The target was BolA from Acetobacteraceae, a protein annotated as a DNA-binding transcriptional regulator. Its binding site ran across a β-sheet and a neighbouring helix and continued along the C-terminal tail. The binder was a nanobody. All structures and binding outcomes described here came from computation, and none was measured.

Target sequence: MGKSQMRLNRMKKIVETALAPQEMAIEDESHRHAHHSAVKHAEIGGGETHYRMVIVSQKFMGMNRVQRSRLVHELLREEFTTGLHALALTLKTPEEYESLPKIRP

Starting nanobody: QVQLAESGGGLVQPGGSLRLSCSASGGTSGINIMGWYRQAPGKQRELVASISGLTNGYTNYADSVKGRFTISRDNVEKRVYLEMNNLKPEDTAVYYCNARDDDYQYWGQGTQVTVSS

Backbone model:
Amino acid sequence: MGKSQMRLNRMKKIVETALAPQEMAIEDESHRHAHHSAVKHAEIGGGETHYRMVIVSQKFMGMNRVQRSRLVHELLREEFTTGLHALALTLKTPEEYESLPKIRP
Amino acid sequence: QVQLAESGGGLVQPGGSLRLSCSASGGTSGINIMGWYRQAPGKQRELVASISGLTNGYTNYADSVKGRFTISRDNVEKRVYLEMNNLKPEDTAVYYCNARDDDYQYWGQGTQVTVSS
């Protein structure tokens, strides 16, 4: 495992411990932001600045979208001090996730 | 929009192996999770395995397949594989590829896996 995935693995562990998710997706999207001047300095290290996360957890029950986002940002606040710039978050309960509209062939 | 195509199913003896493949085409740029579900006759569809991301993506497995099945993803082509080893009669089911973006879930037509003497 190279150094370029250390942040991903740390965030995975934090989310697993705190939220016990039924489903999770984490993707480094740093390459999609290389054109923005604010991101150019962050890309000097080779990525790990912009992530998309999908987290499906029963722990979100009773929370609105702002509350869920705030919780995740608090859990990951140290990462923002060491180079994380932005998170694109999809935060759902298992019921919400299972109820996504289905497209079949 | 997104279209999923499964392959690799078949008839195999207990203890045998199969590899399932699923490719996604169409508007695939928003897909963040792909995986495999299965449904045996008279039972509810259940998650078998899922994978996210291209590099060290989160994987999830049903307890009944841990240590025997491995999900993996092609970095380039939005394709996932399910390597199934040490197959048991209980694994007999139709296996469905599934993909999800933020708004929708997409399903393939399914491929039959039969584990029988």
């Amino acid at each position: 495992m190279g150094k370029s995935q250390m942040r991903l693995n740390r965030m995975k562990k934090i989310v697993e411990t705190a939220l016990a998710p039924q489903e999770m997706a984490i993707e480094d999207e740093s390459h999609r932001h290389a054109h923005h001047s604010a991101v150019k300095h962050a890309e000097i290290g080779g990525g790990e600045t912009h992530y998309r996360m999908v987290i499906v957890s029963q722990k979100f029950m009773g929370m609105n979208r702002v509350q869920r986002s705030r919780l995740v940002h608090e859990l990951l606040r140290e990462e923002f001090t060491t180079g994380l710039h932005a998170l694109a978050l999809t935060l759902k309960t298992p019921e919400e996730y299972e109820s996504l509209p289905k497209i079949r062939p | 929009q997104v279209q999923l195509a499964e392959s690799g199913g078949g008839l195999v003896q207990p203890g045998g192996s199969l590899r399932l493949s699923c490719s996604a085409s169409g508007g695939t740029s928003g897909i963040n999770i792909m995986g495999w579900y299965r449904q045996a006759p008279g039972k509810q569809r259940e998650l078998v395995a899922s994978i996210s991301g291209l590099t060290n993506g989160y994987t999830n497995y049903a307890d009944s397949v841990k240590g025997r099945f491995t999900i993996s993803r092609d970095n380039v082509e939005k394709r996932v594989y399910l390597e199934m080893n040490n197959l048991k009669p209980e694994d007999t089911a139709v296996y469905y590829c599934n993909a999800r973006d933020d708004d929708y879930q997409y399903w393939g037509q399914g491929t039959q896996v039969t584990v029988s003497s």

Residues are numbered sequentially along each chain, without an antibody numbering scheme. Every change was made in the nanobody, and each candidate was compared with its parent, the best design up to that point.

## Candidate 1: S52→N/D103→G

Binder S52, in CDR2, rested against target A25, while D103, in CDR3, only grazed target L100 and P101. The variant's predicted engagement with the target faded sharply. No reliable complex emerged, so there were no new contacts to interpret. Asparagine may have crowded A25, or glycine may have made CDR3 too flexible.

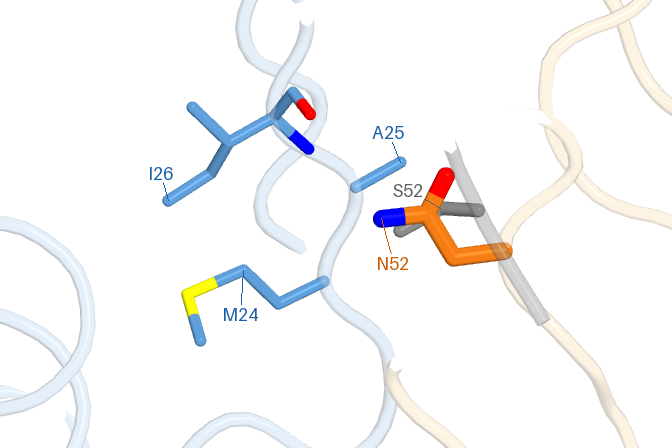
S52→N beside target M24, A25 and I26, with the old side chain gray, the new one orange and target residues blue. Dashes in these pictures mark polar contacts in a single prediction; the text goes by what most predictions agree on, which may be fewer bonds.

## Candidate 2: Q105→M/Y106→I

In CDR3, Q105 hydrogen-bonded to the backbone of target E98 and L100 and paired its main chain with target P101 and I103. Binder Y106 lay against that same isoleucine. The changes greatly loosened the predicted grip, leaving the binder's position uncertain. Methionine cannot reproduce glutamine's amide hydrogen bonds, a plausible cost, although the lost aromatic ring could also have mattered.

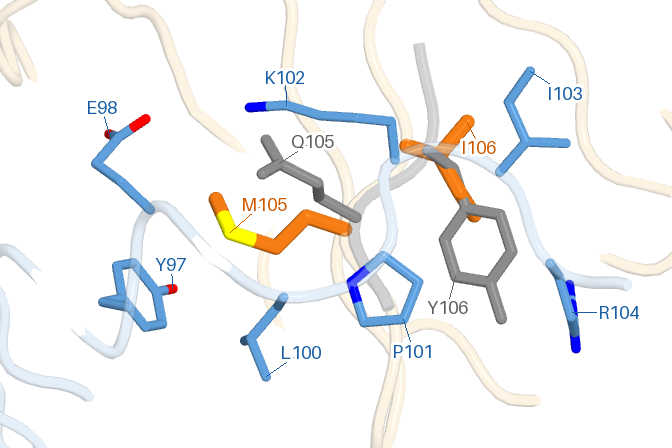
Q105→M/Y106→I beside target Y97 through R104.

## Candidate 3: G57→D/Y58→F

In CDR2, G57 had no lasting contact, and Y58 touched target K12, E16 and M24. The variant was predicted to engage the target far more strongly than its parent and replaced it.

D57 formed a salt bridge with target K12, and F58 lay against target E16 and P21 through M24. Binder T55 also gained hydrogen bonds to the backbone of target I26. Charge pairing and a ring that sat better without its hydroxyl could both have helped draw CDR2 onto the strand.

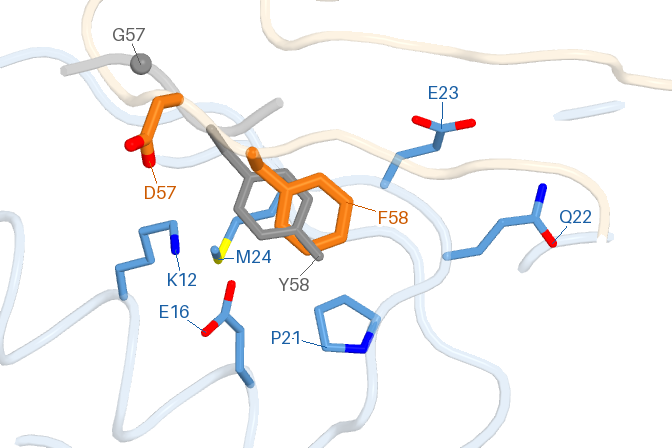
G57→D/Y58→F beside target K12, E16 and P21 through M24.

## Candidate 4: N56→L/Q105→W

In CDR2, N56 hydrogen-bonded to the backbone of target M24 and I26, while Q105 held the target's tail. With these changes, the modelled binder appeared to bind much less tightly.

L56 reached target L8 and K12, and W105 touched target Y97 and E98. However, the side-chain hydrogen bonds of both original amides disappeared, as did the salt bridge of binder D57. Added hydrophobic contact apparently did not repay those polar losses.

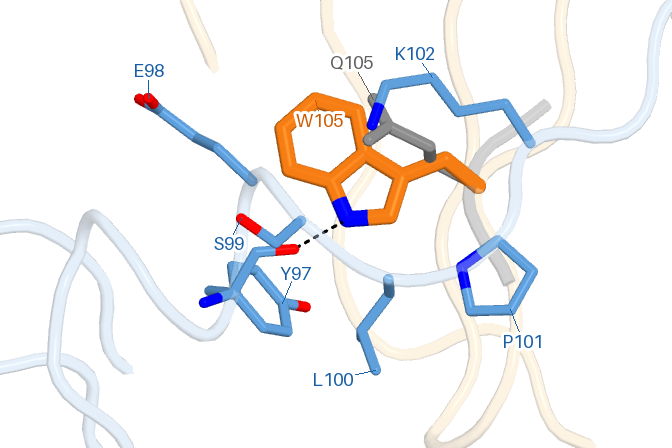
Q105→W beside target Y97 through K102.

## Candidate 5: D102→E/Q105→Y

In CDR3, D102 hydrogen-bonded to target T90, and Q105 to the tail's backbone. Predicted engagement fell steeply, and no dependable binding arrangement was found. A longer acid may have overshot T90, or tyrosine may have fitted poorly where the amide had been.

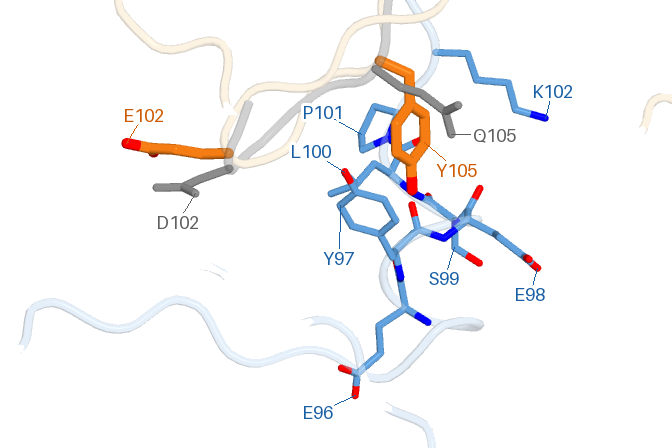
D102→E/Q105→Y laid onto the parent's pose, with target E96 through K102.

## Candidate 6: N56→I/Q105→W

These changes again replaced the amides that bonded to the target's strand at M24 and I26 and to its tail at E98 and L100. The computed grip was much looser.

W105 sat as before, but I56 touched only target L8. Binder T55 lost its main-chain bond to target I26, and D57 lost its salt bridge. The β-branched isoleucine probably disturbed CDR2, though the tryptophan shared with candidate 4 could account for much of both declines.

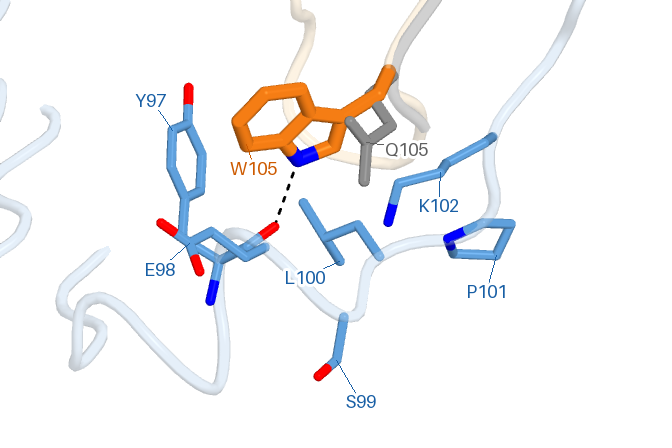
Q105→W with target residues Y97 through K102.

## Candidate 7: T55→S/N56→D

Both CDR2 residues hydrogen-bonded to the backbone of target I26, and N56 also to that of M24. The variant was predicted to engage more strongly and became the parent.

S55 and D56 both kept main-chain pairing with target I26, although the threonine's additional bond and the bond to M24 were gone. The contacts did not explain the gain. A negative charge near target K12, or a less constrained loop, may have contributed.

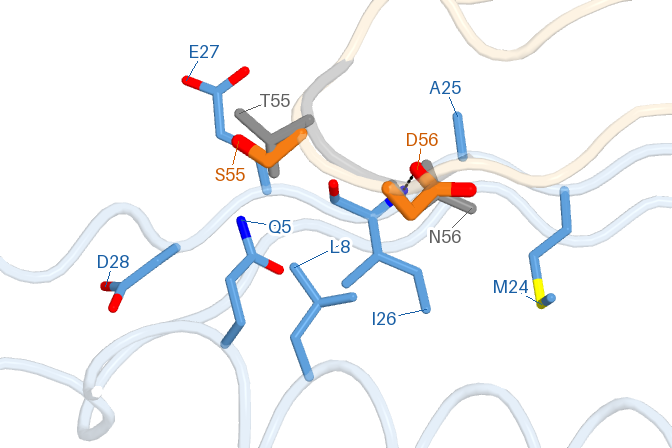
T55→S/N56→D beside target Q5, L8 and M24 through D28.

## Candidate 8: N32→M/D56→E

N32, in CDR1, touched target V54, and D56 lay along target A25 and I26. With this pair, the binder appeared to bind far less tightly in the model.

M32 spread over target A25 through E27, R52 and V54, but E56 made no persistent contact. Binder L54 came away from target A25 and I26, and S55 lost its backbone pairing. Either glutamate was too long for the loop or methionine displaced CDR2 from the sheet.

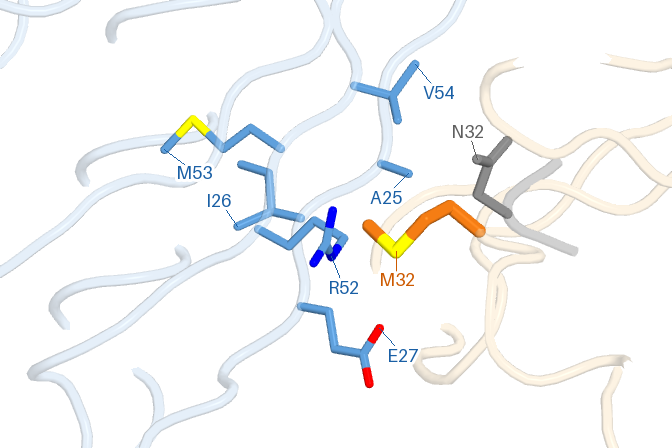
N32→M beside target A25 through E27 and R52 through V54.

## Candidate 9: D102→E/Y106→L

In this parent, D102 formed a salt bridge with target R52 as well as its hydrogen bond to T90, and Y106 covered target I103. Predicted engagement weakened greatly.

E102 still touched T90 but made neither polar interaction, and L106 scarcely reached I103. Binder W107 also lost its backbone bond to that residue. Retaining charge or hydrophobicity was apparently insufficient when the shapes changed.

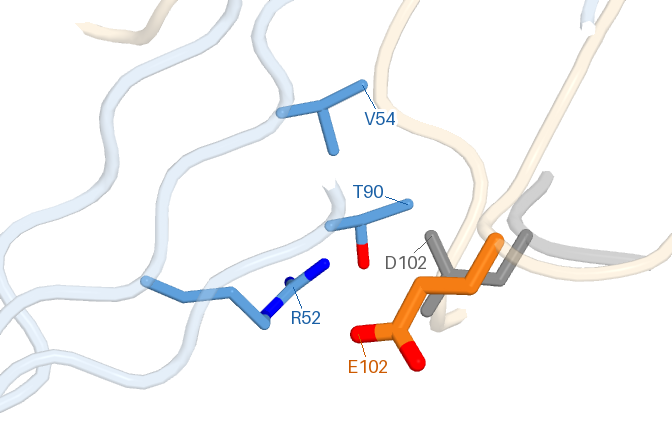
D102→E beside target R52, V54 and T90.

## Candidate 10: I33→V/F58→L

I33, in CDR1, touched target E23, while F58 spanned target K12, E16 and P21 through M24. The changes loosened the predicted grip severely, and the binder could not be placed with confidence. Both side chains became smaller, which may have left gaps around E23.

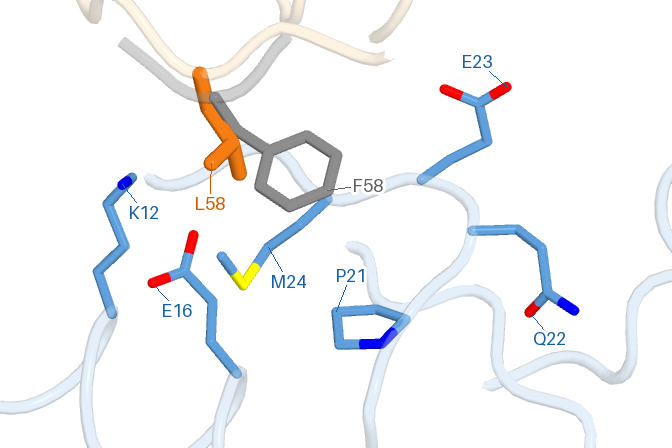
F58→L laid onto the parent's pose, with target K12, E16 and P21 through M24.

## Candidate 11: S52→I/Y106→R

Binder S52 sat against target A25, and Y106 against target I103. The variant was predicted to engage far less strongly than the parent, with no trustworthy complex. Isoleucine may have been too bulky for the serine's space, and arginine brought positive charge to a tail already carrying K102 and R104.

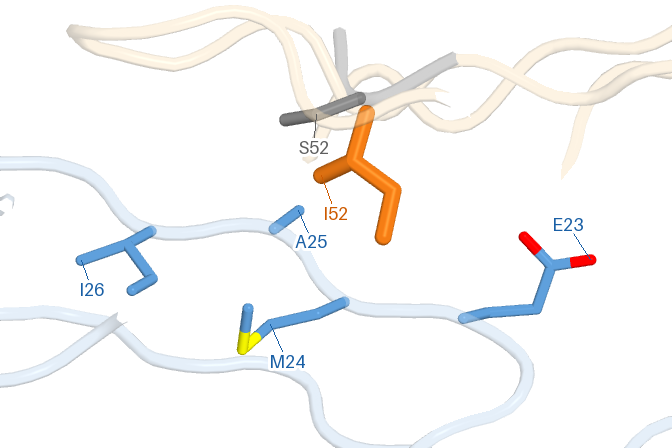
S52→I laid onto the parent's pose, with target E23 through I26.

## Candidate 12: N32→H/G53→L

Binder N32 touched target V54, whereas G53, in CDR2, had no regular partner. The modelled binder appeared to bind about as tightly as the parent, which was retained.

H32 kept the V54 contact and added a hydrogen bond to target Y97, while L53 made no stable contact. Both changes seemed to be tolerated, but the extra bond brought no evident benefit.

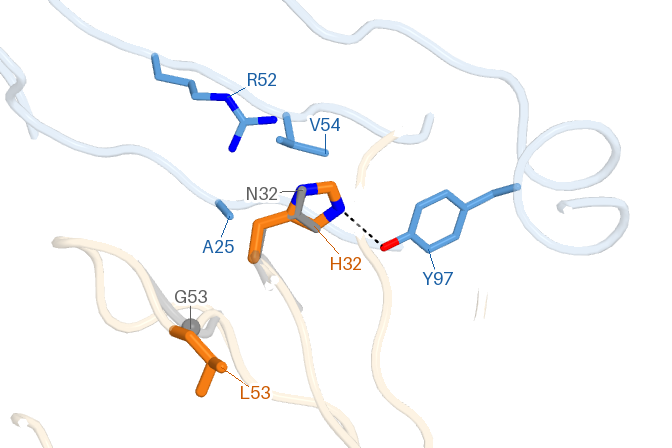
N32→H/G53→L beside target A25, R52, V54 and Y97.

## Candidate 13: G53→L/L54→W

Binder G53 lacked a partner, and its neighbour L54 lay over target A25, I26 and E27. Predicted engagement intensified, and this candidate became the parent.

W54 kept those contacts and extended to target R52 and V54, while L53 again stayed clear. Binder N32 lost its contact with V54, and the D57 salt bridge gave way to a hydrogen bond from the D56 backbone to target K12. Since G53→L had brought no gain in candidate 12, the likelier cause was the broad indole covering two strands.

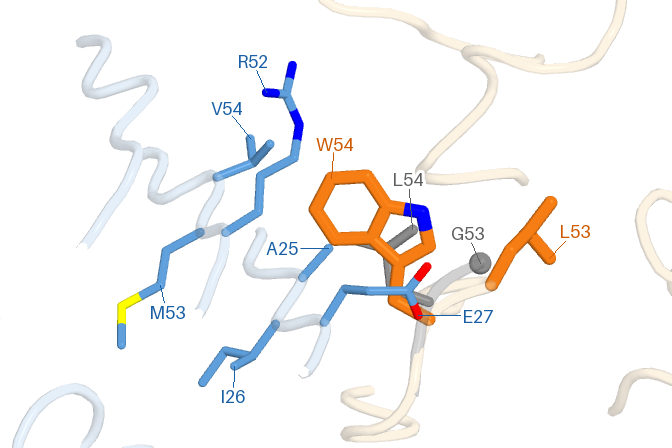
G53→L/L54→W beside target A25 through E27 and R52 through V54.

## Candidate 14: D56→A/R100→V

Binder D56 bonded to target K12 and I26. R100, in CDR3, hydrogen-bonded to the backbone of target Y97 and formed a salt bridge with E98. The computed grip stayed about the same, and the parent was kept.

A56 preserved main-chain pairing with target I26 and touched L8, while V100 still lay against target Y97. This suggested that neither charge was essential, and that position 56 contributed largely through its backbone.

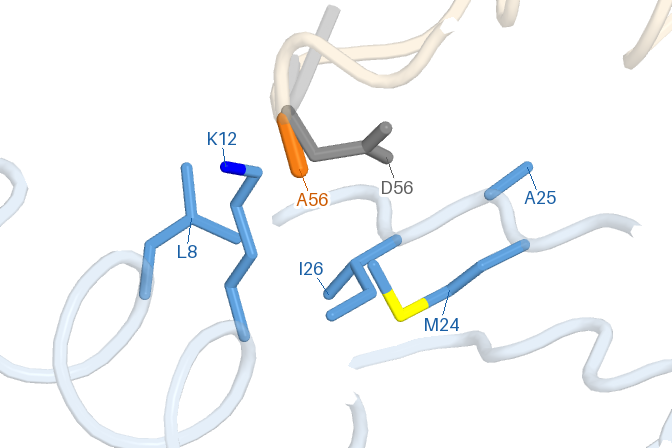
D56→A beside target L8, K12 and M24 through I26.

## Candidate 15: D56→M/F58→L

Binder D56 paired with target I26, and F58 filled the area between the target's helix and strand. The variant was predicted to engage less strongly than the parent.

M56 touched target L8 and K12 but left I26, and L58 retained only target K12 and M24. New contacts from binder S55 to target E27 and D28 apparently did not offset the broken pairing and reduced coverage.

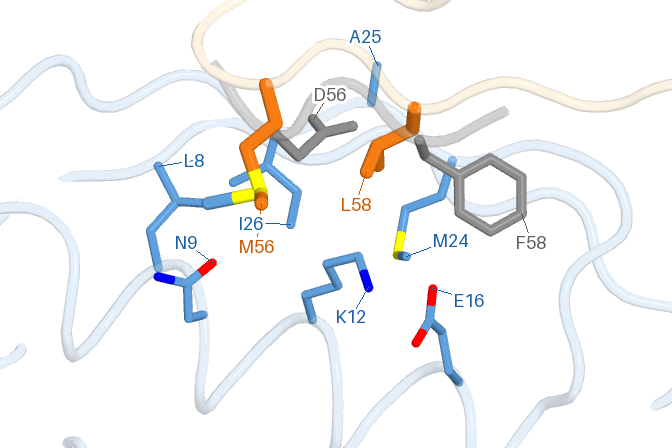
D56→M/F58→L beside target L8, N9, K12, E16 and M24 through I26.

## Candidate 16: S52→I/D102→E

Binder S52 adjoined target A25, while D102 paired with target R52 and touched T90. With these changes, predicted binding was much weaker, and no credible arrangement emerged. Each change had already appeared in poorly performing candidates, so crowding at either position remained plausible.

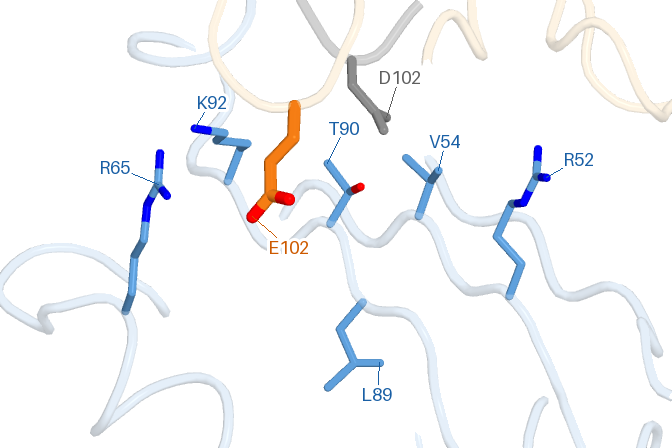
D102→E beside target R52, V54, R65, L89, T90 and K92.

## Candidate 17: S50→R/R100→V

S50, in CDR2, hydrogen-bonded to target E23, and binder R100 held target Y97 and E98. The variant's predicted engagement declined.

R50 formed a salt bridge with E23 and reached Y97, which V100 also touched. However, binder I33 lost contact with target E23, and D102 with target T90. Because R100→V had been tolerated in candidate 14, the bulky new arginine was the likelier cause.

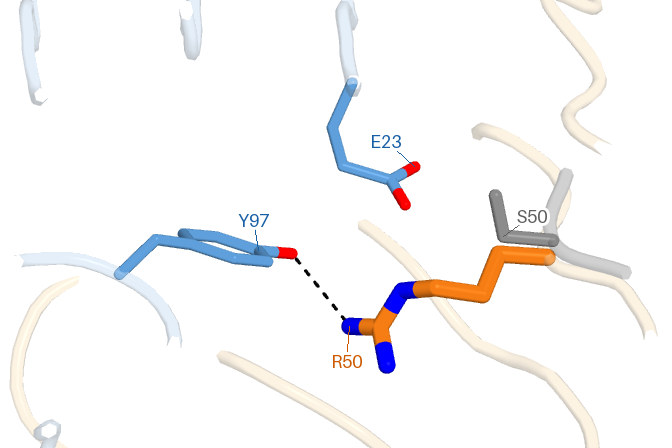
S50→R beside target E23 and Y97.

## The final design and its interface

Candidate 13 was the best design overall, with a confidently modelled interface and predicted binding far stronger than at the start. It carried G53→L/L54→W/T55→S/N56→D/G57→D/Y58→F, all in CDR2.

Final nanobody: QVQLAESGGGLVQPGGSLRLSCSASGGTSGINIMGWYRQAPGKQRELVASISLWSDDFTNYADSVKGRFTISRDNVEKRVYLEMNNLKPEDTAVYYCNARDDDYQYWGQGTQVTVSS

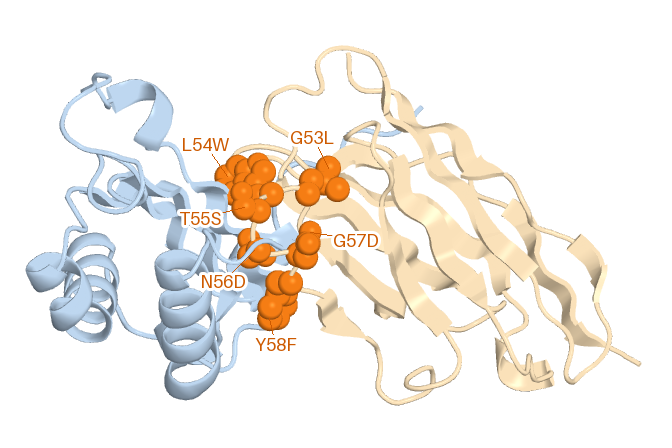
The final complex, with the target pale blue, the binder pale orange and side chains that differ from the start as orange spheres.

The predictions favored a CDR2 that paired its backbone with target I26 through binder positions 55 and 56, flanked by two aromatic residues. Tryptophan at 54 covered the sheet, and phenylalanine at 58 lay between helix and strand. Position 56 accommodated aspartate, asparagine or alanine, whereas leucine, isoleucine, methionine and glutamate appeared only in weaker candidates. Small serines suited binder positions 50 and 52, facing target E23 and A25.

In CDR3, the predictions favored keeping the short acid D102 against target R52 and T90, the amide of Q105 against the tail's backbone, and the ring of Y106 over target I103. Binder positions 53 and 100 seemed more permissive, and the D57 salt bridge was dispensable. Because all changes came in pairs, these preferences remained inferences. Overall, the predictions argued against adding bulk or a salt bridge at the expense of existing backbone hydrogen bonds and close fit.